# Nanobody edits against a HEPN domain-containing protein

The target is a HEPN domain-containing protein from unclassified Chloroflexota.

Target sequence: MDWKVQVKTELDLARAAREAGNEGKARVCARRAAGYVIGEYLRQRELPSVRSSAYARLQYLRSLPNISPQVRNVTDHFLVRITPDHTLPVEVDLLSEVRWLAYELLADIIE

Starting nanobody, numbered sequentially along the chain: QVQLQESGGGLVQAGGSLRLSCTVSGRTDSRGSLGWFRQAAGKGREFVAAMKVSSDATYHTDSVKGRFTISKDSAKNTMYLQMNSLKPEDTAVYYCAHRRKSAGGPGADAYRNWGQGTQVTVSS

Co-folded model of the target and the binder:
């Protein structure tokens, strides 16, 4: 499966959820999209895909000893627990951060 | 090797406009990208915008989206950053950089080819 198709599909779902006022679903979709980006990074580096879940891939990325502060911050934004009112405790746009992560990890720009 | 040189920086009043140029010489990776970064005094370099070498695909960081536009003129081997509605917080040294397709990764050293920088100062 082309990773760009998987990412675009999840971003489209995230945008639709946001338009419907469902930020919780938008976050879940954005997190899945990030998982596909990290999965492609692992595949290109011939690293074993230890877990299939987006959560496991985000945890792996965060654990890297030479991770940049910017990559660490972005992964933390995807891992932050949503508040009881279904909002993030920080003011960030996870959909934009998926595109940034793809640029950073894969040197590619998602349309 | 790729060499990059920025120009077009200067002093401008808040709300004003400025266009930066990045002249590129040497072999670029046609599957890679060119980007703009900035560094305010006492801070690390931050990503501003990027575009693919061989297409019109662009990406801008949220703080500049709608105000800054990255573009290129392939005939002149030049990338531009059009900066509109400038704010004092845009004050920084601006750098252009080239990134090979294969250089993606989670580390801070993904870019190997940098210009020397051009100062942009936005007065209030």
């Amino acid at each position: 499966m082309d990773w760009k198709v998987q990412v675009k599909t999840e971003l489209d779902l995230a945008r639709a959820a946001r338009e419907a006022g469902n930020e919780g679903k938008a976050r879940v979709c954005a997190r899945r999209a990030a998982g596909y980006v990290i999965g492609e990074y692992l595949r290109q580096r011939e690293l074993p895909s230890v877990r299939s879940s987006a959560y496991a891939r985000l945890q792996y990325l965060r654990s890297l000893p030479n991770i940049s502060p910017q990559v660490r911050n972005v992964t933390d934004h995807f891992l932050v627990r949503i508040t009881p009112d279904h909002t993030l405790p920080v003011e960030v746009d996870l959909l934009s951060e998926v595109r940034w992560l793809a640029y950073e990890l894969l040197a590619d720009i998602i349309e | 090797q790729v060499q990059l040189q920025e120009s077009g920086g200067g002093l401008v009043q808040a709300g004003g406009s400025l266009r930066l140029s990045c002249t590129v010489s040497g072999r670029t990776d046609s599957r890679g990208s060119l980007g703009w970064f900035r560094q305010a005094a006492g801070k690390g370099r931050e990503f501003v915008a990027a575009m693919k070498v061989s297409s019109d695909a662009t990406y801008h960081t949220d703080s500049v989206k709608g105000r800054f536009t990255i573009s290129k003129d392939s005939a002149k081997n030049t990338m531009y950053l059009q900066m509109n509605s400038l704010k004092p917080e845009d004050t920084a040294v601006y750098y252009c950089a080239h990134r090979r397709k294969s250089a993606g990764g989670p580390g801070a050293d993904a870019y190997r080819n940098w210009g020397q920088g051009t100062q942009v100062t936005v007065s209030s």

Nothing here is measured: all structures and effects on binding are model predictions.

## P to R at position 106

The binder is modified by P to R at position 106, and its predicted affinity falls sharply. In the starting design, this CDR3 proline rests against target Y41, L61, L64 and L105, with backbone hydrogen bonds to target S68. The variant has no reliable placement, perhaps because a long, charged side chain suits this largely hydrophobic site poorly. The starting design stays.

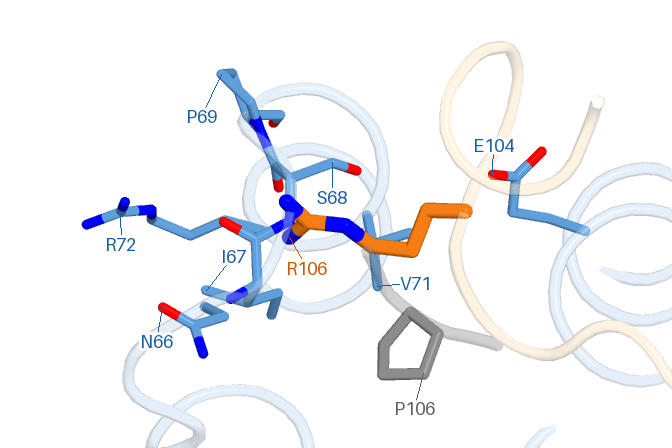
P to R at position 106, overlaid on the earlier pose near target S68, V71 and E104, with the old side chain gray, the new one orange and target residues blue. These views use one predicted model apiece and draw its polar contacts as dashes; the text goes by what most predictions agree on, which may be fewer bonds.

## T to N at position 58 and Y to L at position 59

With T to N at position 58 and Y to L at position 59, the modelled interaction gains greatly in strength. In CDR2, N58 keeps the backbone hydrogen bond to target R99. L59 gives up tyrosine's hydrogen bond to the target S96 backbone but extends its packing from target R99 and W100 to Y103 and I109.

Elsewhere, binder R99 loses its salt bridge with target E104, and binder P106 leaves target L61 and L64. Leucine's broader hydrophobic contact may explain the gain, although neither edit is isolated. Both are carried forward.

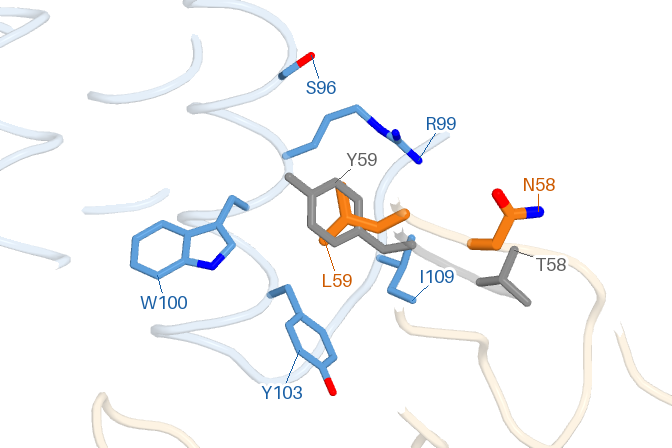
T to N at position 58 and Y to L at position 59, with target R99, W100, Y103 and I109.

## A to L at position 50

With A to L at position 50, the binder's hold is expected to loosen considerably. This CDR2 residue still meets target Y103, but binder F47 and L59 lose their contacts with that tyrosine. The larger side chain probably crowds out its neighbors, and alanine is retained.

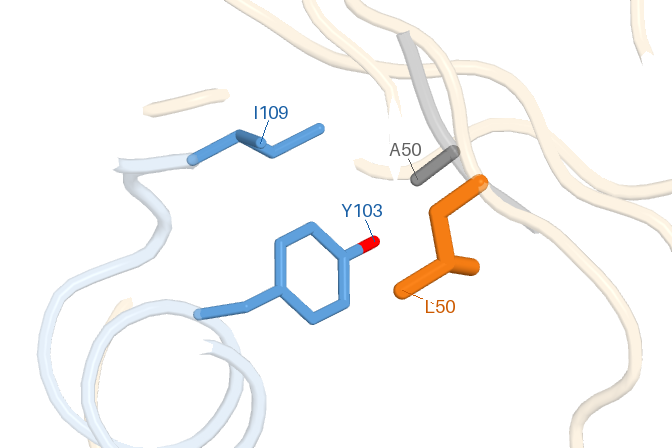
A to L at position 50, with target Y103 and I109.

## R to S at position 100

Following R to S at position 100, predicted binding is essentially unaltered. Both side chains at this CDR3 position only graze target A107, so arginine seems to contribute little to the interface. The edit is not adopted.

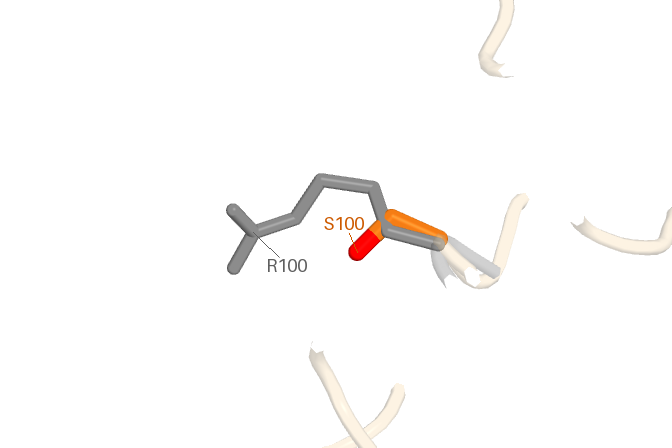
R to S at position 100, with no target residue close enough to be drawn.

## L to E at position 59

Carrying L to E at position 59, the binder is predicted to attach far less firmly. Leucine lies against target R99, W100, Y103 and I109, whereas the glutamate variant cannot be placed with confidence. Burying a charge in this mostly hydrophobic patch is probably costly, even beside an arginine. Leucine stays.

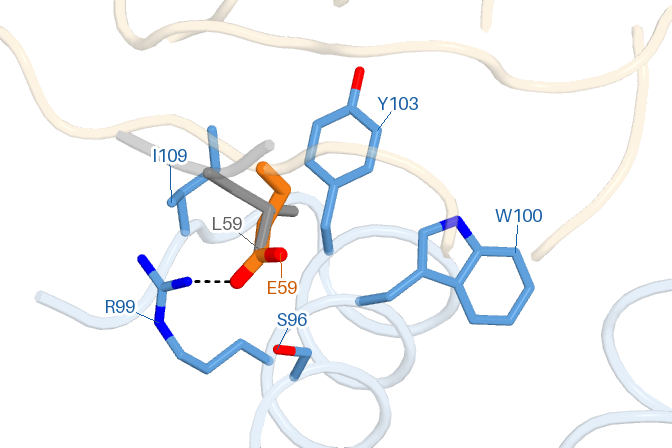
L to E at position 59, with target R99, W100, Y103 and I109.

## L to Y at position 59 and G to M at position 105

The binder with L to Y at position 59 and G to M at position 105 is a much weaker predicted hit than the best design so far. Tyrosine hydrogen-bonds to target S96 again but loses target Y103 and I109. In CDR3, M105 only brushes target E104, adding nothing evident over glycine. The result fits a preference for leucine's packing at 59, though methionine may share responsibility. Neither edit is kept.

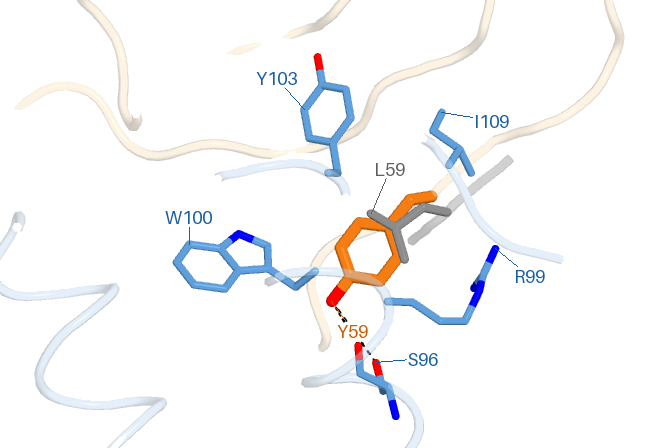
L to Y at position 59, with target S96, R99, W100 and Y103.

## A to R at position 57

When A to R at position 57 is introduced, computed affinity holds roughly steady. Alanine in CDR2 touches target I109 and E111. Arginine adds contact with target I110, a hydrogen bond to the I109 backbone and a salt bridge with E111. The cost of desolvating and ordering a flexible side chain may offset these additions. Alanine remains.

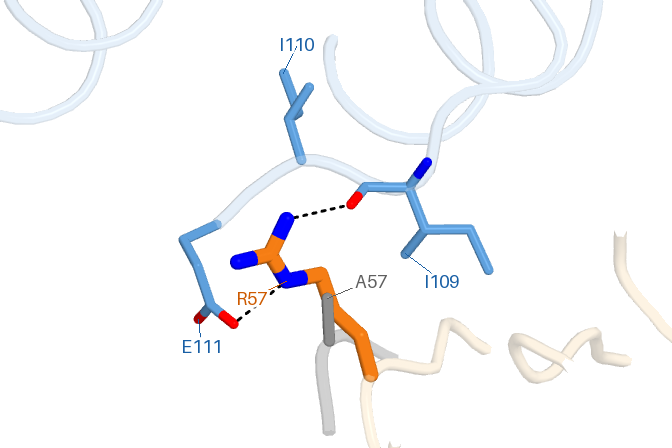
A to R at position 57, with target I109, I110 and E111.

## P to G at position 106

The variant with P to G at position 106 keeps about the modelled strength of the best design so far. Proline's packing against target E104 gives way to a hydrogen bond between the two backbones. The ring thus appears dispensable in this design, but the edit is not carried forward.

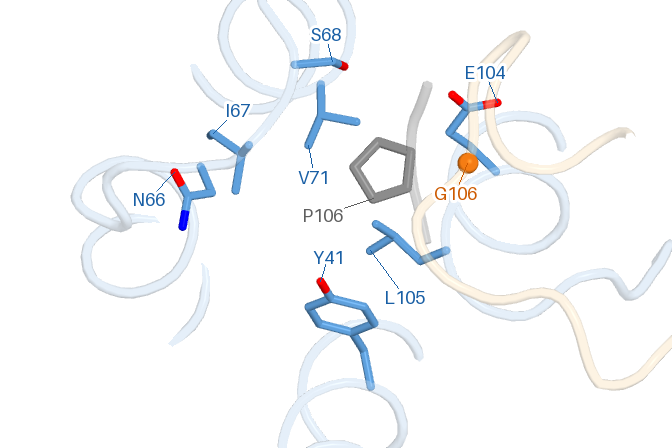
P to G at position 106, with target Y41, S68, E104 and L105.

## M to L at position 51 and L to P at position 59

With M to L at position 51 and L to P at position 59, the predicted hold loosens greatly, and no dependable binding arrangement emerges. Binder M51 has only marginal contact with target I109, while L59 covers the patch around target W100 and Y103. Proline could both reduce that packing and distort the strand, but the two effects are not separated from that of the edit at 51. Both edits are dropped.

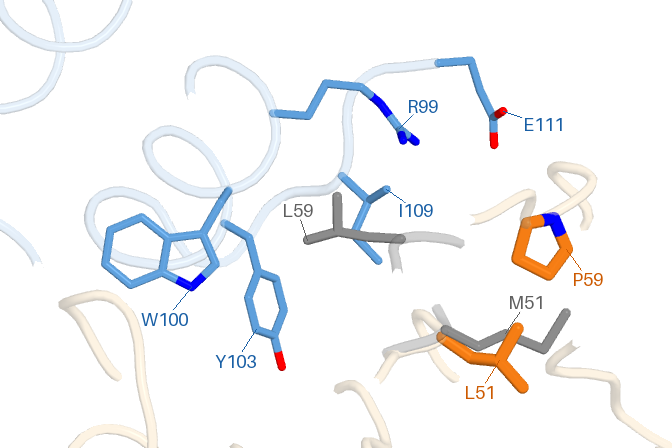
M to L at position 51 and L to P at position 59, overlaid on the earlier pose with target W100, Y103 and I109.

## R to Y at position 99

Following R to Y at position 99, predicted binding is enhanced. Like arginine, this CDR3 tyrosine lies against target Y103, E104 and A107 and hydrogen-bonds to the E104 backbone, though the bond to the Y103 backbone is lost.

The pose shifts. Binder R112 gains a hydrogen bond to target Y103 and a salt bridge with E104, while binder S33 releases target Y103 and binder P106 leaves E104. The benefit may come from this rearrangement as much as from the ring itself. This variant becomes the best design so far.

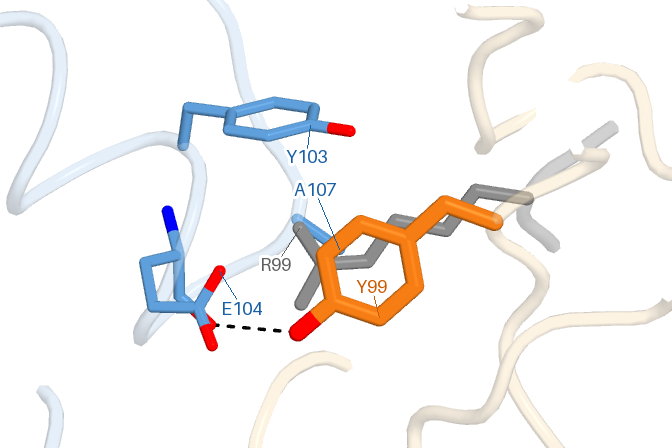
R to Y at position 99, with target Y103, E104 and A107.

## G to T at position 107 and A to W at position 110

Carrying G to T at position 107 and A to W at position 110, the binder is expected to attach much less firmly. The original CDR3 residues only skim target Q44 and A107, respectively, and the variant's placement is uncertain. Lost contacts hardly explain the drop; added bulk or lost glycine flexibility may disturb the loop. Neither edit is retained.

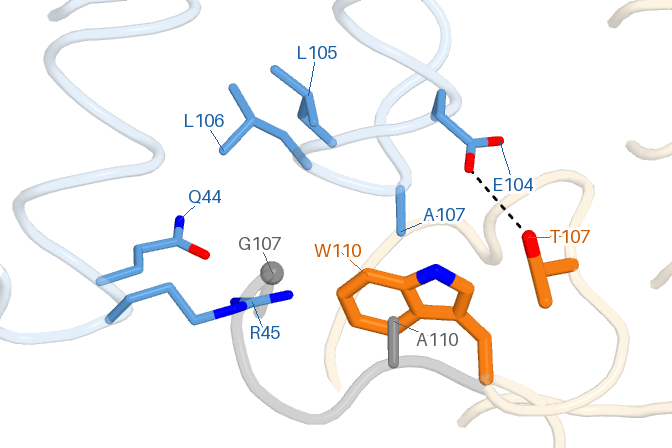
G to T at position 107 and A to W at position 110, with target Q44, R45 and A107.

## P to R at position 106, with Y99 present

The binder with P to R at position 106 is now a stronger predicted hit than the best design so far. In the shifted pose, proline scarcely reaches target Q44, whereas arginine settles against it. Binder A108 also gains packing with target Y41 and Q44 and a backbone hydrogen bond to Q44.

The same edit was strongly unfavorable in the starting design, where proline occupied a hydrophobic site. With that site vacated, arginine apparently costs little and lets the loop seat more closely. It is carried forward.

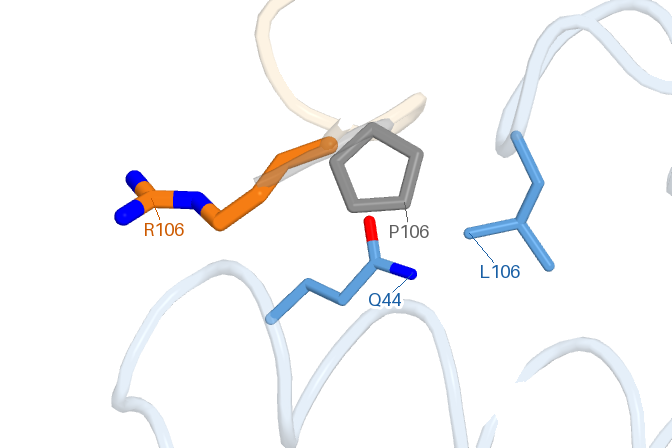
P to R at position 106, with target Q44 and L106.

## G to L at position 107 and A to I at position 108

The binder is modified by G to L at position 107 and A to I at position 108, and its computed affinity falls steeply. Position 107 loses its backbone hydrogen bond to target Q44. Position 108, which nestled against target Y41, Q44 and R45 with backbone hydrogen bonds to the latter two, retains no stable contact. Binder R112 also loses its bond to target Y103. This close approach probably needs small residues, and both edits are discarded.

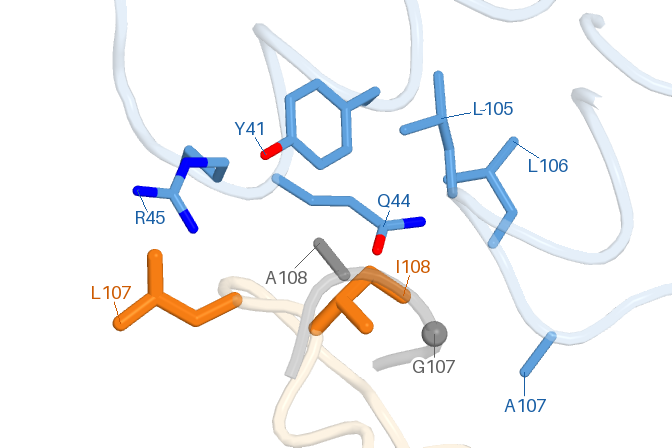
G to L at position 107 and A to I at position 108, with target Y41, Q44 and R45.

## L to F at position 59 and R to Y at position 106

With L to F at position 59 and R to Y at position 106, the modelled interaction loses much of its strength. F59 keeps leucine's partners and adds target I109, but Y106 hardly meets target Q44. Binder A108 loses packing with target Q44 and R45, binder A57 leaves target I109, and binder K52 approaches the like-charged target K4. A loosened CDR3 is a plausible cause, though either edit could be responsible. Neither is kept.

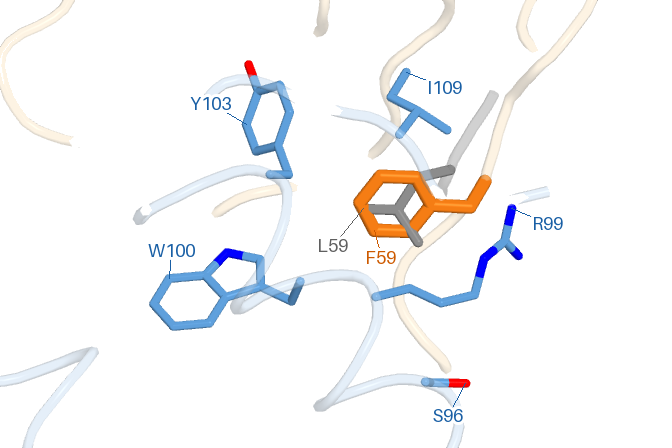
L to F at position 59, with target R99, W100, Y103 and I109.

## K to M at position 52

With K to M at position 52, the binder's hold is predicted to loosen greatly. This CDR2 lysine forms a salt bridge with target D108 and leans against target I109. Methionine has a similar length but no charge, and the variant finds no convincing orientation. The salt bridge therefore appears important, and lysine stays.

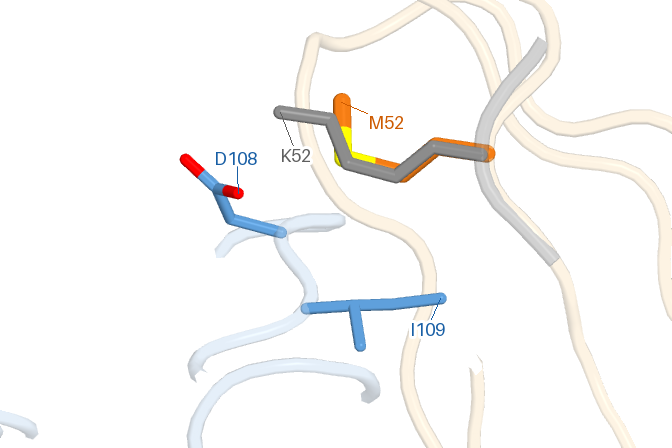
K to M at position 52, overlaid on the earlier pose with target D108 and I109.

## A to P at position 50

Following A to P at position 50, computed binding is greatly reduced. Alanine fits against target Y103, while the proline variant has no trustworthy placement. Proline lacks a backbone amide hydrogen and may disrupt the strand supporting this contact. Alanine is again retained.

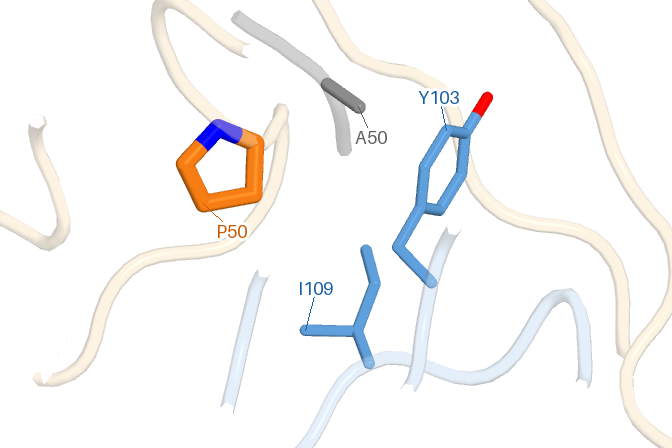
A to P at position 50, with target Y103 and I109.

## S to Y at position 33 and Y to F at position 99

Carrying S to Y at position 33 and Y to F at position 99, the binder is expected to attach far less firmly, with its position unresolved. Binder S33, in CDR1, only grazes target Y103 and I109, and a tyrosine may not fit there. Phenylalanine at 99 lacks the hydroxyl that likely bonds to the target E104 backbone. Either could account for the loss, and both are dropped.

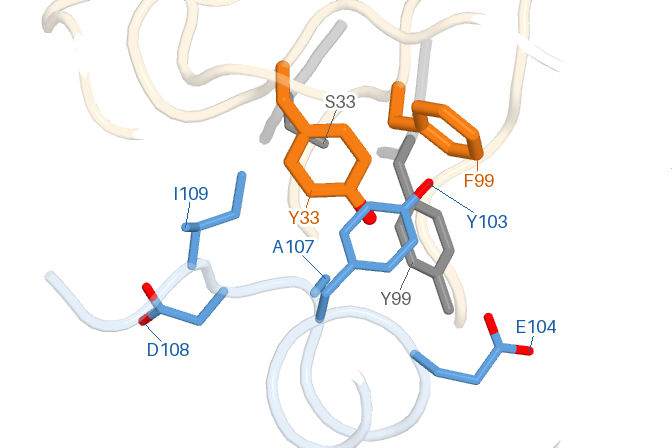
S to Y at position 33 and Y to F at position 99, with target Y103, E104 and I109.

## Y to N at position 99

The binder with Y to N at position 99 is a far weaker predicted hit, and the model cannot place it reliably. Asparagine can form hydrogen bonds but is probably too short to span target Y103, E104 and A107 as tyrosine and arginine do. Tyrosine stays.

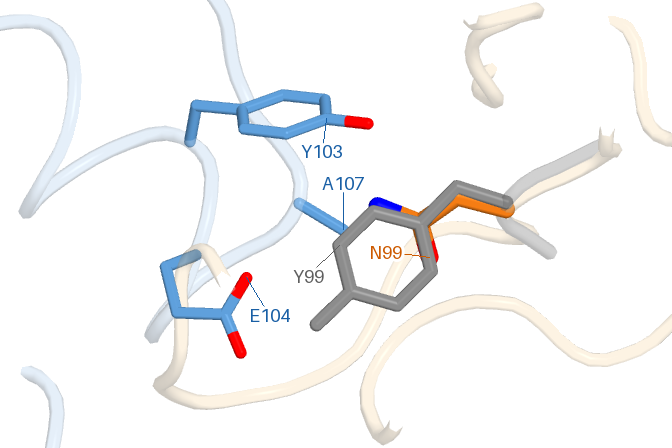
Y to N at position 99, overlaid on the earlier pose with target Y103, E104 and A107.

## L to Q at position 59

When L to Q at position 59 is introduced, predicted affinity falls sharply. Leucine's packing against target R99, W100 and Y103 gives way to an ill-defined complex. Glutamine is neutral yet fares poorly like glutamate, suggesting that this patch disfavors polar side chains even without charge. Leucine is kept.

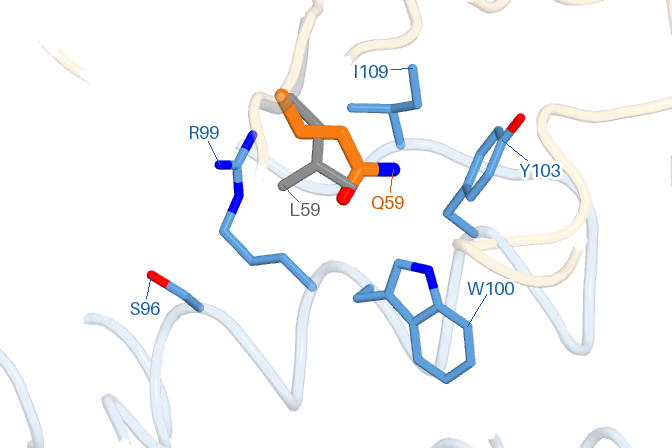
L to Q at position 59, overlaid on the earlier pose with target R99, W100 and Y103.

## The final design

The best design overall carries T to N at position 58, Y to L at position 59, R to Y at position 99 and P to R at position 106. It is predicted to bind far more strongly than the starting nanobody, with a confidently modelled interface.

Final sequence: QVQLQESGGGLVQAGGSLRLSCTVSGRTDSRGSLGWFRQAAGKGREFVAAMKVSSDANLHTDSVKGRFTISKDSAKNTMYLQMNSLKPEDTAVYYCAHYRKSAGGRGADAYRNWGQGTQVTVSS

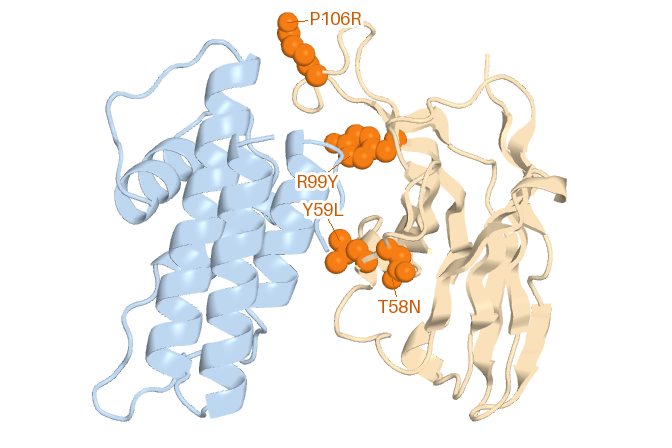
The whole final complex, with the target pale blue, the binder pale orange and side chains that differ from the start as orange spheres.

## What the predictions favor

The predictions favor close hydrophobic packing around target W100 and Y103, supplied by binder F47, a small A50 and an aliphatic L59. Binder position 99 suits a long side chain that spans target Y103, E104 and A107 and can hydrogen-bond, with tyrosine the best of those tried.

Positive charges complement the target's acidic residues: binder K52 and K101 pair with target D108, and binder R112 with target E104. Of these, only K52 is tested by an edit. Near target Y41, Q44 and R45, the predictions favor small residues at binder positions 107 and 108, and arginine at 106 once the pose has shifted. Binder positions 57 and 100 tolerate the edits tried without a clear gain.

The changes to avoid are glutamate or glutamine at 59, bulk or proline at 50, loss of the charge at 52 and a short side chain at 99. Enlarging the small residues of CDR3 also appears unfavorable, although that evidence comes only from paired edits.